Design review of a nanobody against a Bacteroidota nucleotidyl transferase domain protein

The target was a polymerase nucleotidyl transferase domain-containing protein from Bacteroidota.

Target sequence: MLDREQILNYLSANKAYFTSKYYVDKIGITGSFSRGDYTKNSDIDIVVFFNKEAKNNRIFRLYINLQEELEKHFHRNIDIIVNGKVLPAFQDKVLKETQYV

Starting nanobody, numbered sequentially along the chain: QVQLVESGGGPVEAGGSLRLSCAASGRTDSIKAFAWFRQAPGKEREFLSVLIWRVDLTSIADSVKGRFTMSRDPAKITVYLQMNGLKPEDTAVYYCAALSRSNRGSYFDPENYKDWGQGTQVTVSS

Co-folded model of the target and the binder:
């Protein structure tokens, strides 16, 4: 069964790949997988910082391509949260719960 | 289920502007993205724009880039389509649609959207 450590190990092992292909600066997990209260059907909540080389007009495509790749790998719905694009009411909770690799 | 209500359509002179609204209600926590499509008489629905709800990321179709912009009001669970420099060829019924978080298909394909508004008519006179 998919667990928190499997997700973190995959993200860590592939961080250079995400940086090169998707211009990722930081990547981590938040939500139920970070808190430990996930189930076998829980969505995976991923936090991403794109570096400034990711131009604004490309971020939409980077976002959907990264989401699709992670969904294909994990066979789960992936919610990607982009830093600087989070509703202010969520910002503190996301930062507190996020575990980066 | 999600219910979507469009408003803001109507007659407008060429060169004018309109702002369409789409208010969502019901199971809105299931919405991953909102999109605007339009359909002119005798034509297929045309993708105009999409907004990914949680991250406020948008994409605009090349045919209307520079003239149309999409935005949201998260407090009202509402998306907008600002249409400037309107032309007679923009005459169509404009639809708001919502993409479910469970759908993994393309954001640009109307067949992947299960929740649709009734449409609002935009008529641009010369």
């Amino acid at each position: 069964m998919l667990d928190r450590e499997q997700i973190l190990n995959y993200l860590s092992a592939n961080k250079a790949y995400f940086t090169s292909k998707y211009y990722v600066d930081k990547i981590g997990i938040t939500g139920s997988f970070s808190r430990g209260d996930y189930t076998k059907n829980s969505d995976i909540d991923i936090v991403v910082f794109f570096n400034k080389e990711a131009k604004n007009n490309r971020i939409f495509r980077l976002y959907i391509n990264l989401q699709e790749e992670l969904e294909k790998h994990f066979h789960r719905n992936i919610d990607i949260i982009v830093n600087g694009k989070v509703l202010p009411a969520f910002q503190d909770k996301v930062l507190k719960e996020t575990q980066y690799v | 289920q999600v219910q979507l209500v469009e408003s803001g359509g109507g007659p407008v002179e060429a060169g004018g502007s309109l702002r369409l609204s789409c208010a969502a209600s019901g199971r809105t926590d299931s919405i991953k993205a909102f999109a605007w499509f339009r359909q002119a008489p005798g034509k297929e629905r045309e993708f105009l724009s999409v907004l990914i709800w949680r991250v406020d990321l948008t994409s605009i179709a090349d045919s209307v880039k520079g003239r149309f912009t999409m935005s949201r009001d998260p407090a009202k669970i509402t998306v907008y389509l600002q249409m400037n420099g309107l032309k007679p060829e923009d005459t169509a019924v404009y639809y708001c649609a919502a993409l479910s978080r469970s759908n993994r298909g393309s954001y640009f394909d109307p067949e992947n959207y299960k929740d649709w508004g009734q449409g609002t008519q935009v008529t641009v006179s010369s």

All structures and outcomes described here were computed predictions, and none was measured in a laboratory.

The first candidate made the edits I52V and L57F in the binder's CDR2 and F108Y in CDR3. I52 had rested against target F60 and Y63, L57 against target I59, Y63 and K85, and F108 against target F60 and R61. The result was a large predicted loss against the starting design. The binder could not be placed reliably, leaving no new contacts to examine. Changing several side-chain shapes may have spoiled the fit to this mostly hydrophobic patch.

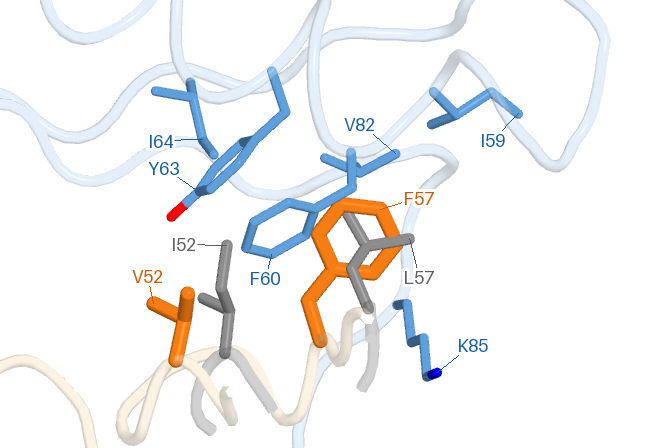
Binder edits L57F and I52V near target I59, F60 and Y63, with old side chains in gray, new ones in orange and target residues in blue. Each close-up shows one of several predicted models, with close polar atoms joined by dashes; some don't hold up in repeat predictions, and the text doesn't count them.

The second candidate, also built on the starting design, combined R54K, L57F and F108I. R54 in CDR2 had formed a salt bridge with target D79, while L57 and F108 had covered the helical patch running from target I59 to Y63. A large predicted loss followed, again without a dependable pose. Its overlap with the first candidate cast suspicion on L57F, where a rigid ring replaced leucine, but neither candidate isolated that edit.

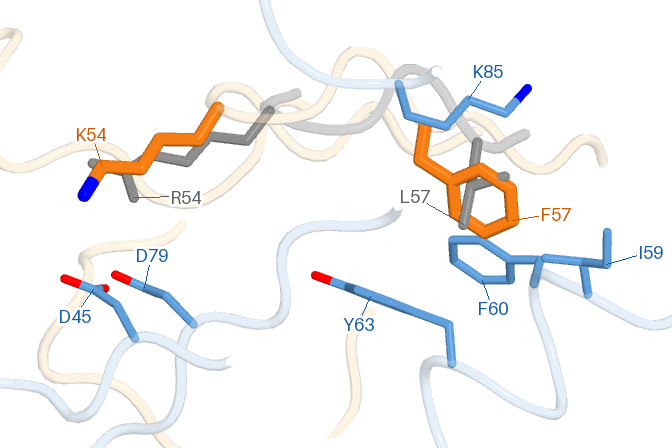
Binder edits R54K and L57F with target D45, D79, I59 and Y63.

Next came K32R in CDR1 and K114S in CDR3, replacing lysines that had no consistent contact with the target. This gave a predicted gain and became the best design so far. R32 hydrogen-bonded to target Q67, while S114 stayed out of contact. Elsewhere, binder R104 gained a hydrogen bond to the backbone of target I78, and binder V55 lost touch with target V82. Arginine's longer reach and additional hydrogen-bond donors offered a plausible reason, although K114S may have contributed.

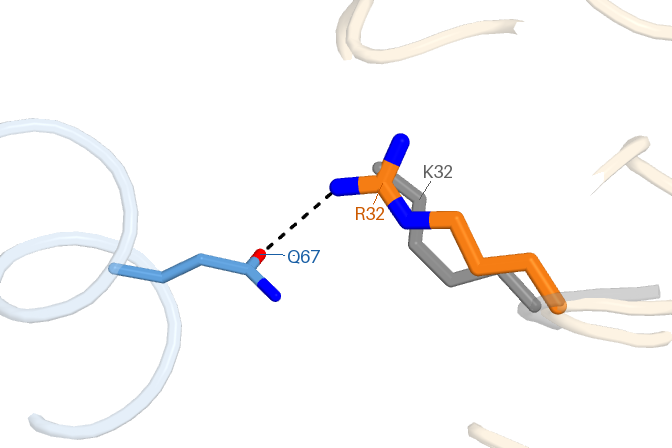
Binder edit K32R beside target Q67.

With those edits carried forward, the fourth candidate introduced I52M and L57M in CDR2. The isoleucine had touched target F60 and Y63, and the leucine target I59 and Y63. The predicted loss was large, and no trustworthy arrangement of the complex emerged. Methionine is hydrophobic but unbranched and flexible, so the result suggested that shape mattered as well as hydrophobicity at one or both positions.

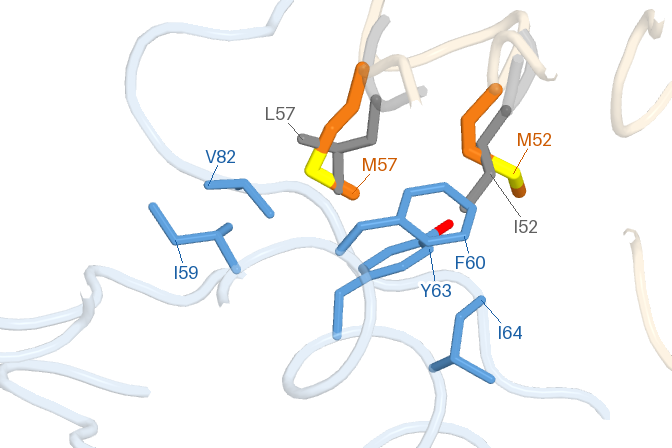
Binder edits L57M and I52M near target I59, F60 and Y63.

The fifth candidate paired T58P in CDR2 with Y107F in CDR3. T58 had only grazed target F60, whereas Y107 had lain against target I64 and hydrogen-bonded to target Q67. The prediction was essentially unchanged, and neither edit was kept. P58 remained at the margin, and F107 gave up the hydrogen bond but touched target F60 as well as I64. Among other shifts, binder W53 met target L87 and binder L57 met target F60. Added nonpolar contact may have offset the missing hydroxyl.

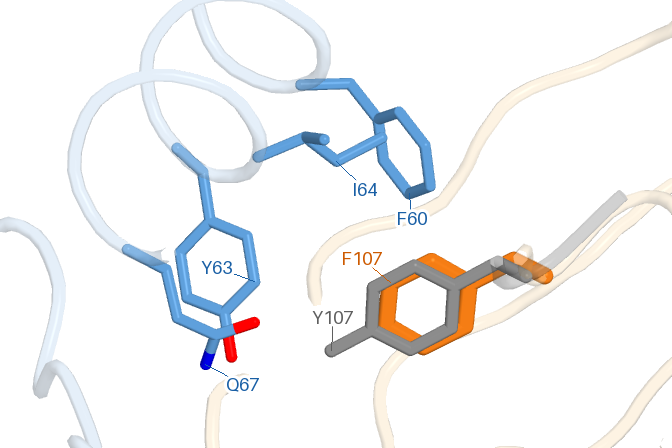
Binder edit Y107F among target F60, Y63, I64 and Q67.

The sixth candidate carried F34L in CDR1, D56G in CDR2 and P110E in CDR3. None of the old residues had engaged the target steadily. It produced a predicted gain, and all three edits entered the best design so far. The new residues made no steady contacts either. Binder R54 settled against target D79, and binder R101 gained a backbone hydrogen bond with target N77. Binder R104 traded its salt bridge with target E71 for packing and lost its bond to target I78. The contacts did not clearly explain the gain, though the loops may have seated differently.

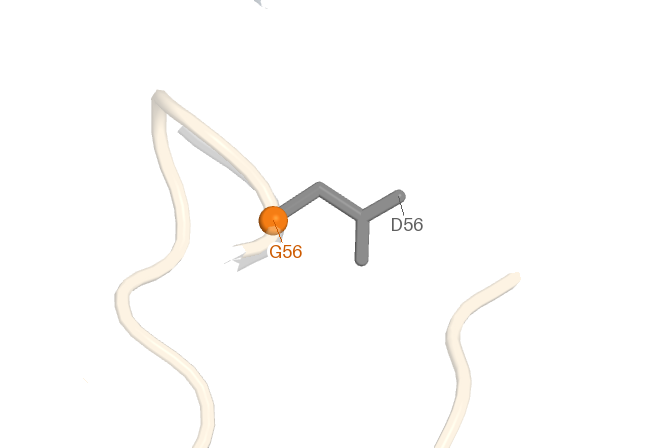
Binder edit D56G, with no target residue near enough to be drawn.

In the seventh candidate, S59A in CDR2 accompanied R101N and R104K in CDR3. S59 had touched target F60. R101 had formed salt bridges with target D43 and D79 besides its backbone bond, and R104 had lain along target E71, R76 and N77, hydrogen-bonding to the last. The outcome was a large predicted loss. A59 still met target F60, but N101 disengaged and K104 kept only packing against target N77. Binder R32 and Y107 also lost their bonds to target Q67. Removing the positive charge facing the aspartates was a likely contributor.

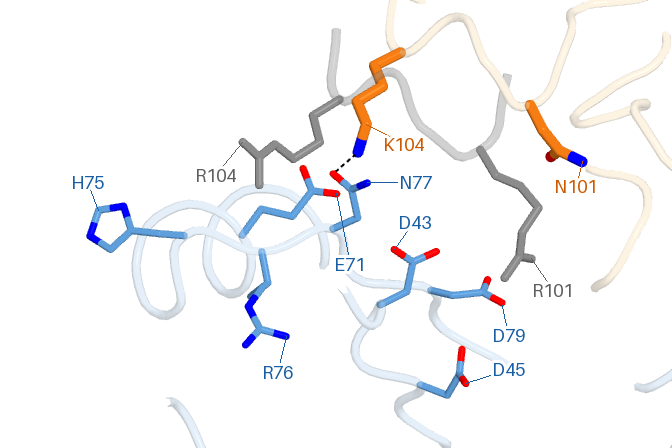
Binder edits R104K and R101N near target D43, E71, N77 and D79.

I52L and F108P made up the eighth candidate. I52 had sat against target F60 and Y63, and the ring of F108 against target F60, R61 and I64. Together the edits brought a large predicted loss. L52 retained the isoleucine's partners, whereas P108 had no lasting contact. That pointed toward F108P, since proline offers little reach and constrains the backbone, though a cost from I52L could not be excluded.

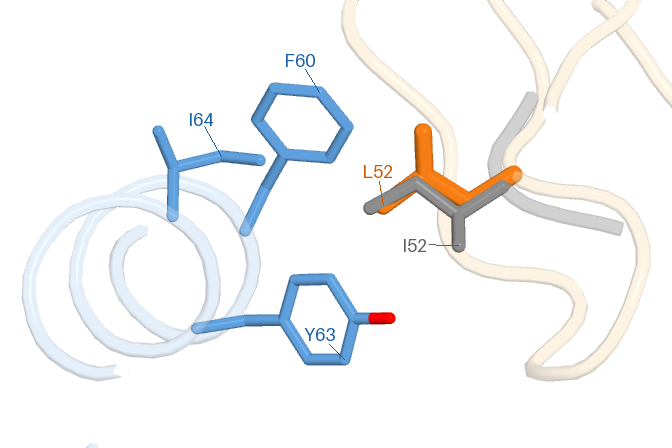
Binder edit I52L beside target F60, Y63 and I64.

The ninth candidate placed lysines in CDR3 through L99K and E111K, at positions without regular target contact. A predicted gain made it the best design so far, and both edits were carried forward. Neither lysine engaged the target steadily. Binder R32 moved its hydrogen bond from target Q67 to the backbone of target I78, binder R54 gained contact with target I81, and binder R101 lost its backbone bond with target N77. A more positive binder may have suited the site's acidic residues, but no direct contact established this.

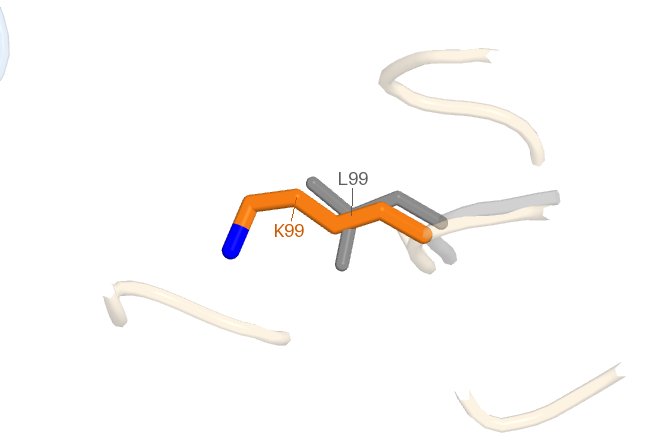
Binder edit L99K, with no target residue within drawing range.

The tenth candidate tried T58S and Y107L. T58 had brushed target F60, and Y107 had contacted target I64 while hydrogen-bonding to target Q67. This led to a large predicted loss. S58 stayed marginal and L107 touched only target I64. Binder F108 lost target R61 and I64, and binder R32 lost its bond to target I78. Because the earlier candidate with phenylalanine at 107 had held level without the hydroxyl, the missing ring seemed the likelier cause, perhaps because it helped position F108.

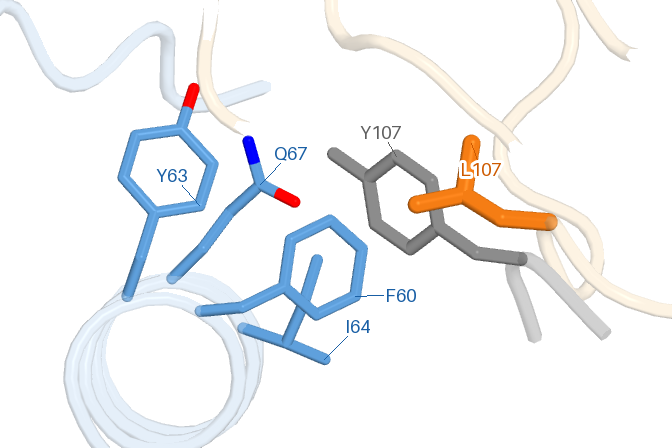
Binder edit Y107L near target F60, I64 and Q67.

The eleventh candidate combined I52L, S59H and R104K. I52 had touched target F60 and Y63, S59 had touched target F60, and R104 had rested along target E71 and R76 with a hydrogen bond to target N77. It came out as a predicted loss. L52 and H59 kept their partners, while K104 kept only the hydrogen bond. Target D79 switched its salt bridge from binder R101 to binder R32, and R101 regained its backbone bond with target N77. Lysine may have lacked the broad surface of arginine, though the other edits could have shared the cost.

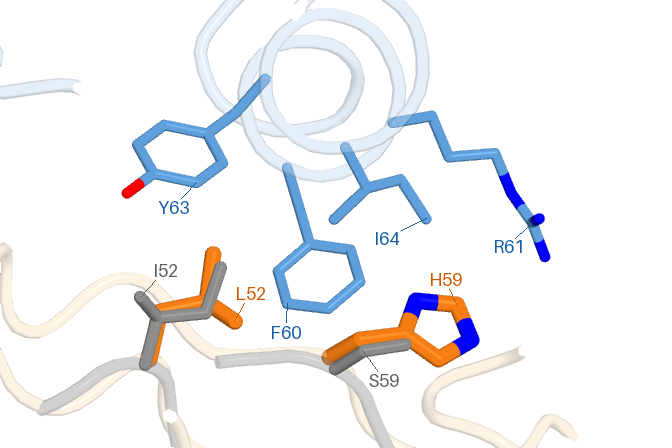
Binder edits I52L and S59H around target F60, R61 and Y63.

The twelfth candidate replaced arginines through R32L, R101H and R104L. R32 had formed a salt bridge with target E71 and a hydrogen bond to the backbone of target I78. R101 had paired with target D43 and D79, and R104 had met target E71, R76 and N77. The predicted loss was large. L32 only skimmed target Q67 and D79, H101 touched target N77 and hydrogen-bonded to target D79, and L104 fell out of contact. These largely neutral side chains probably could not replace the charge pairing on this acidic surface.

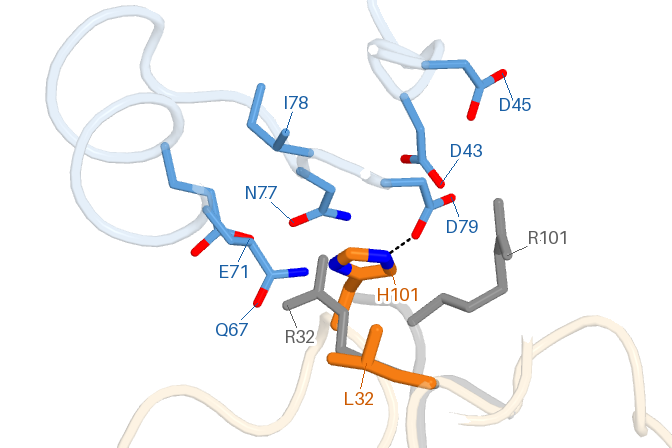
Binder edits R101H and R32L with target D43, E71, I78 and D79.

I52Y, L57R and R104G formed the thirteenth candidate. Between them, I52 and L57 had covered target I59, F60, Y63 and K85, while R104 had engaged target E71, R76 and N77. A large predicted loss resulted, and the binder's position became uncertain. Extra bulk at 52, a charge against the hydrophobic patch and removal of the side chain at 104 were all plausible causes that could not be separated.

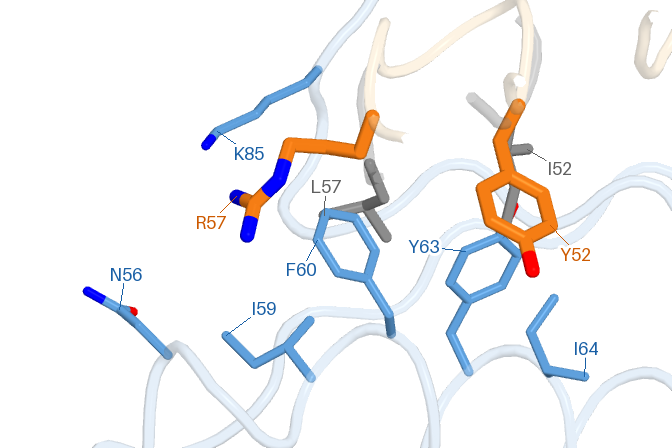
Binder edits L57R and I52Y near target I59, F60, Y63 and K85.

The fourteenth candidate edited CDR2 with R54L and L57T. R54 had made salt bridges with target D45 and D79 and leaned on target I81, and L57 had touched target I59, Y63 and K85. The pair gave a large predicted loss, with no pose reliable enough to interpret. Leucine could not pair with the aspartates, and threonine was shorter and more polar than the residue it replaced, so both charge pairing and packing may have suffered.

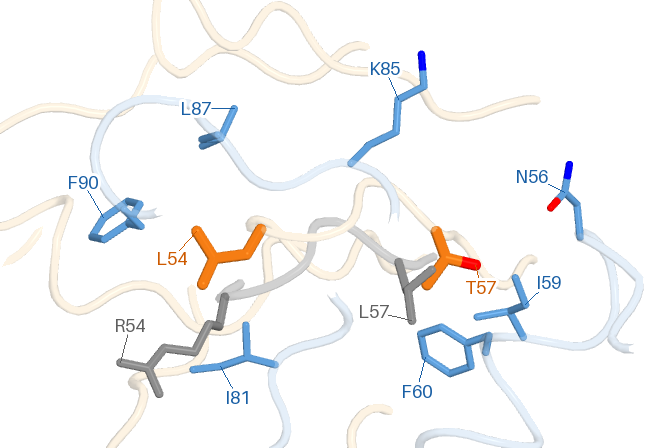
Binder edits R54L and L57T near target I59, I81 and K85.

The fifteenth candidate introduced R54W and R101S. Both arginines had paired with target D79, with R54 also reaching target D45 and I81, and R101 reaching target D43. The outcome was a predicted loss. W54 lay against target I81, V86, L87 and F90, S101 scarcely reached target N77, and binder L57 lost target K85. The tryptophan's hydrophobic contacts may have partly compensated for the vanished salt bridges.

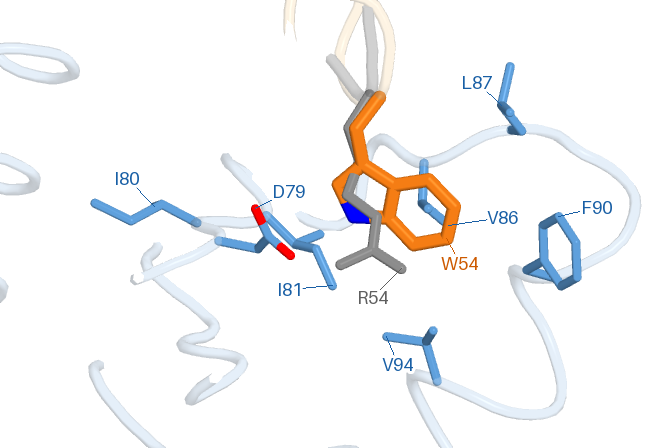
Binder edit R54W among target D79, I81, V86, L87 and F90.

In the sixteenth candidate, L57S came with R104H. L57 had rested on target I59, Y63 and K85, and R104 on target E71 and R76 while bonding to target N77. The prediction showed a large loss and left the binding geometry unresolved. A small polar serine probably covered the hydrophobic patch poorly, and histidine lacked arginine's reach, but there were no contacts to confirm either reading.

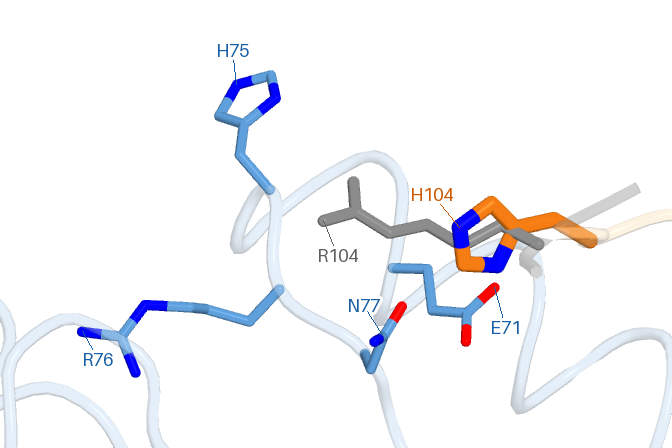
Binder edit R104H beside target E71, H75, R76 and N77.

The seventeenth candidate changed neighbouring CDR3 residues with Y107G and F108Y. Y107 had contacted target I64 and Q67, and F108 had touched target F60, R61 and I64. This was a large predicted loss. G107 made no steady contact, and Y108 retained only target F60. Binder I52 picked up target I64, while binder R104 gained a salt bridge with target E71 but let go of target R76 and N77. As with Y107L, removing the ring may have unsettled its neighbour, although the added hydroxyl at 108 could also have mattered.

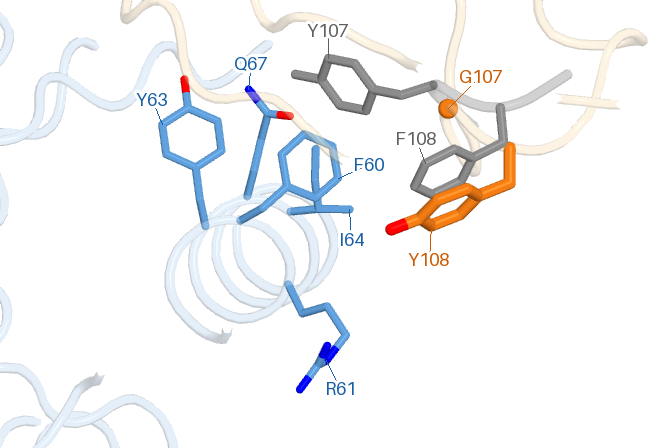
Binder edits F108Y and Y107G near target F60, R61, I64 and Q67.

The best design overall was the ninth candidate, carrying K32R, F34L, D56G, L99K, P110E, E111K and K114S. It represented a large predicted gain over the start and had a confidently modelled interface.

Final sequence: QVQLVESGGGPVEAGGSLRLSCAASGRTDSIRALAWFRQAPGKEREFLSVLIWRVGLTSIADSVKGRFTMSRDPAKITVYLQMNGLKPEDTAVYYCAAKSRSNRGSYFDEKNYSDWGQGTQVTVSS

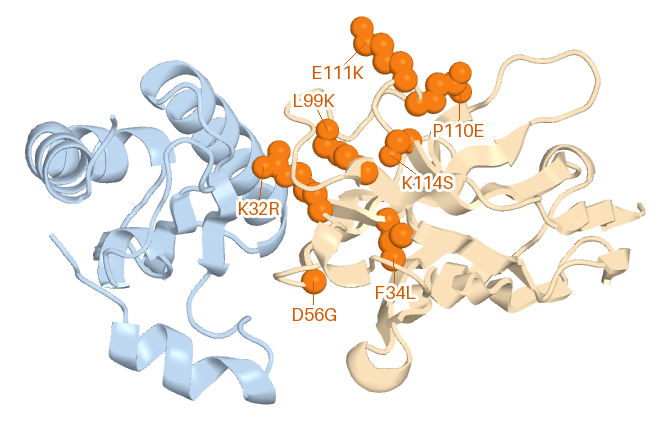
The whole final complex, with the target in pale blue, the binder in pale orange and side chains that differ from the start as orange spheres.

The predictions favored closely fitted hydrophobic side chains against target I59, F60, Y63 and I64. Binder V50, I52, V55 and L57 supplied branched aliphatic surfaces, with S59 alongside, and Y107 and F108 supplied rings. At 107, the ring appeared to matter more than the hydroxyl. Against the acidic part of the site they favored arginines: binder R32 for target E71 and the I78 backbone, R54 for target D45 and D79, R101 for target D43 and D79, and R104 for target E71, R76 and N77. Binder framework residue P74 added contact with target L87.

The predictions disfavored replacing those arginines, removing the rings at binder positions 107 and 108, or reshaping binder I52, L57 or F108, even with similar residues. Because edits always came in groups, these preferences remained inferences. Every predicted gain came from editing positions that had lacked steady target contact, so the favored approach was to preserve the hydrophobic contacts and arginines while varying the loop residues around them.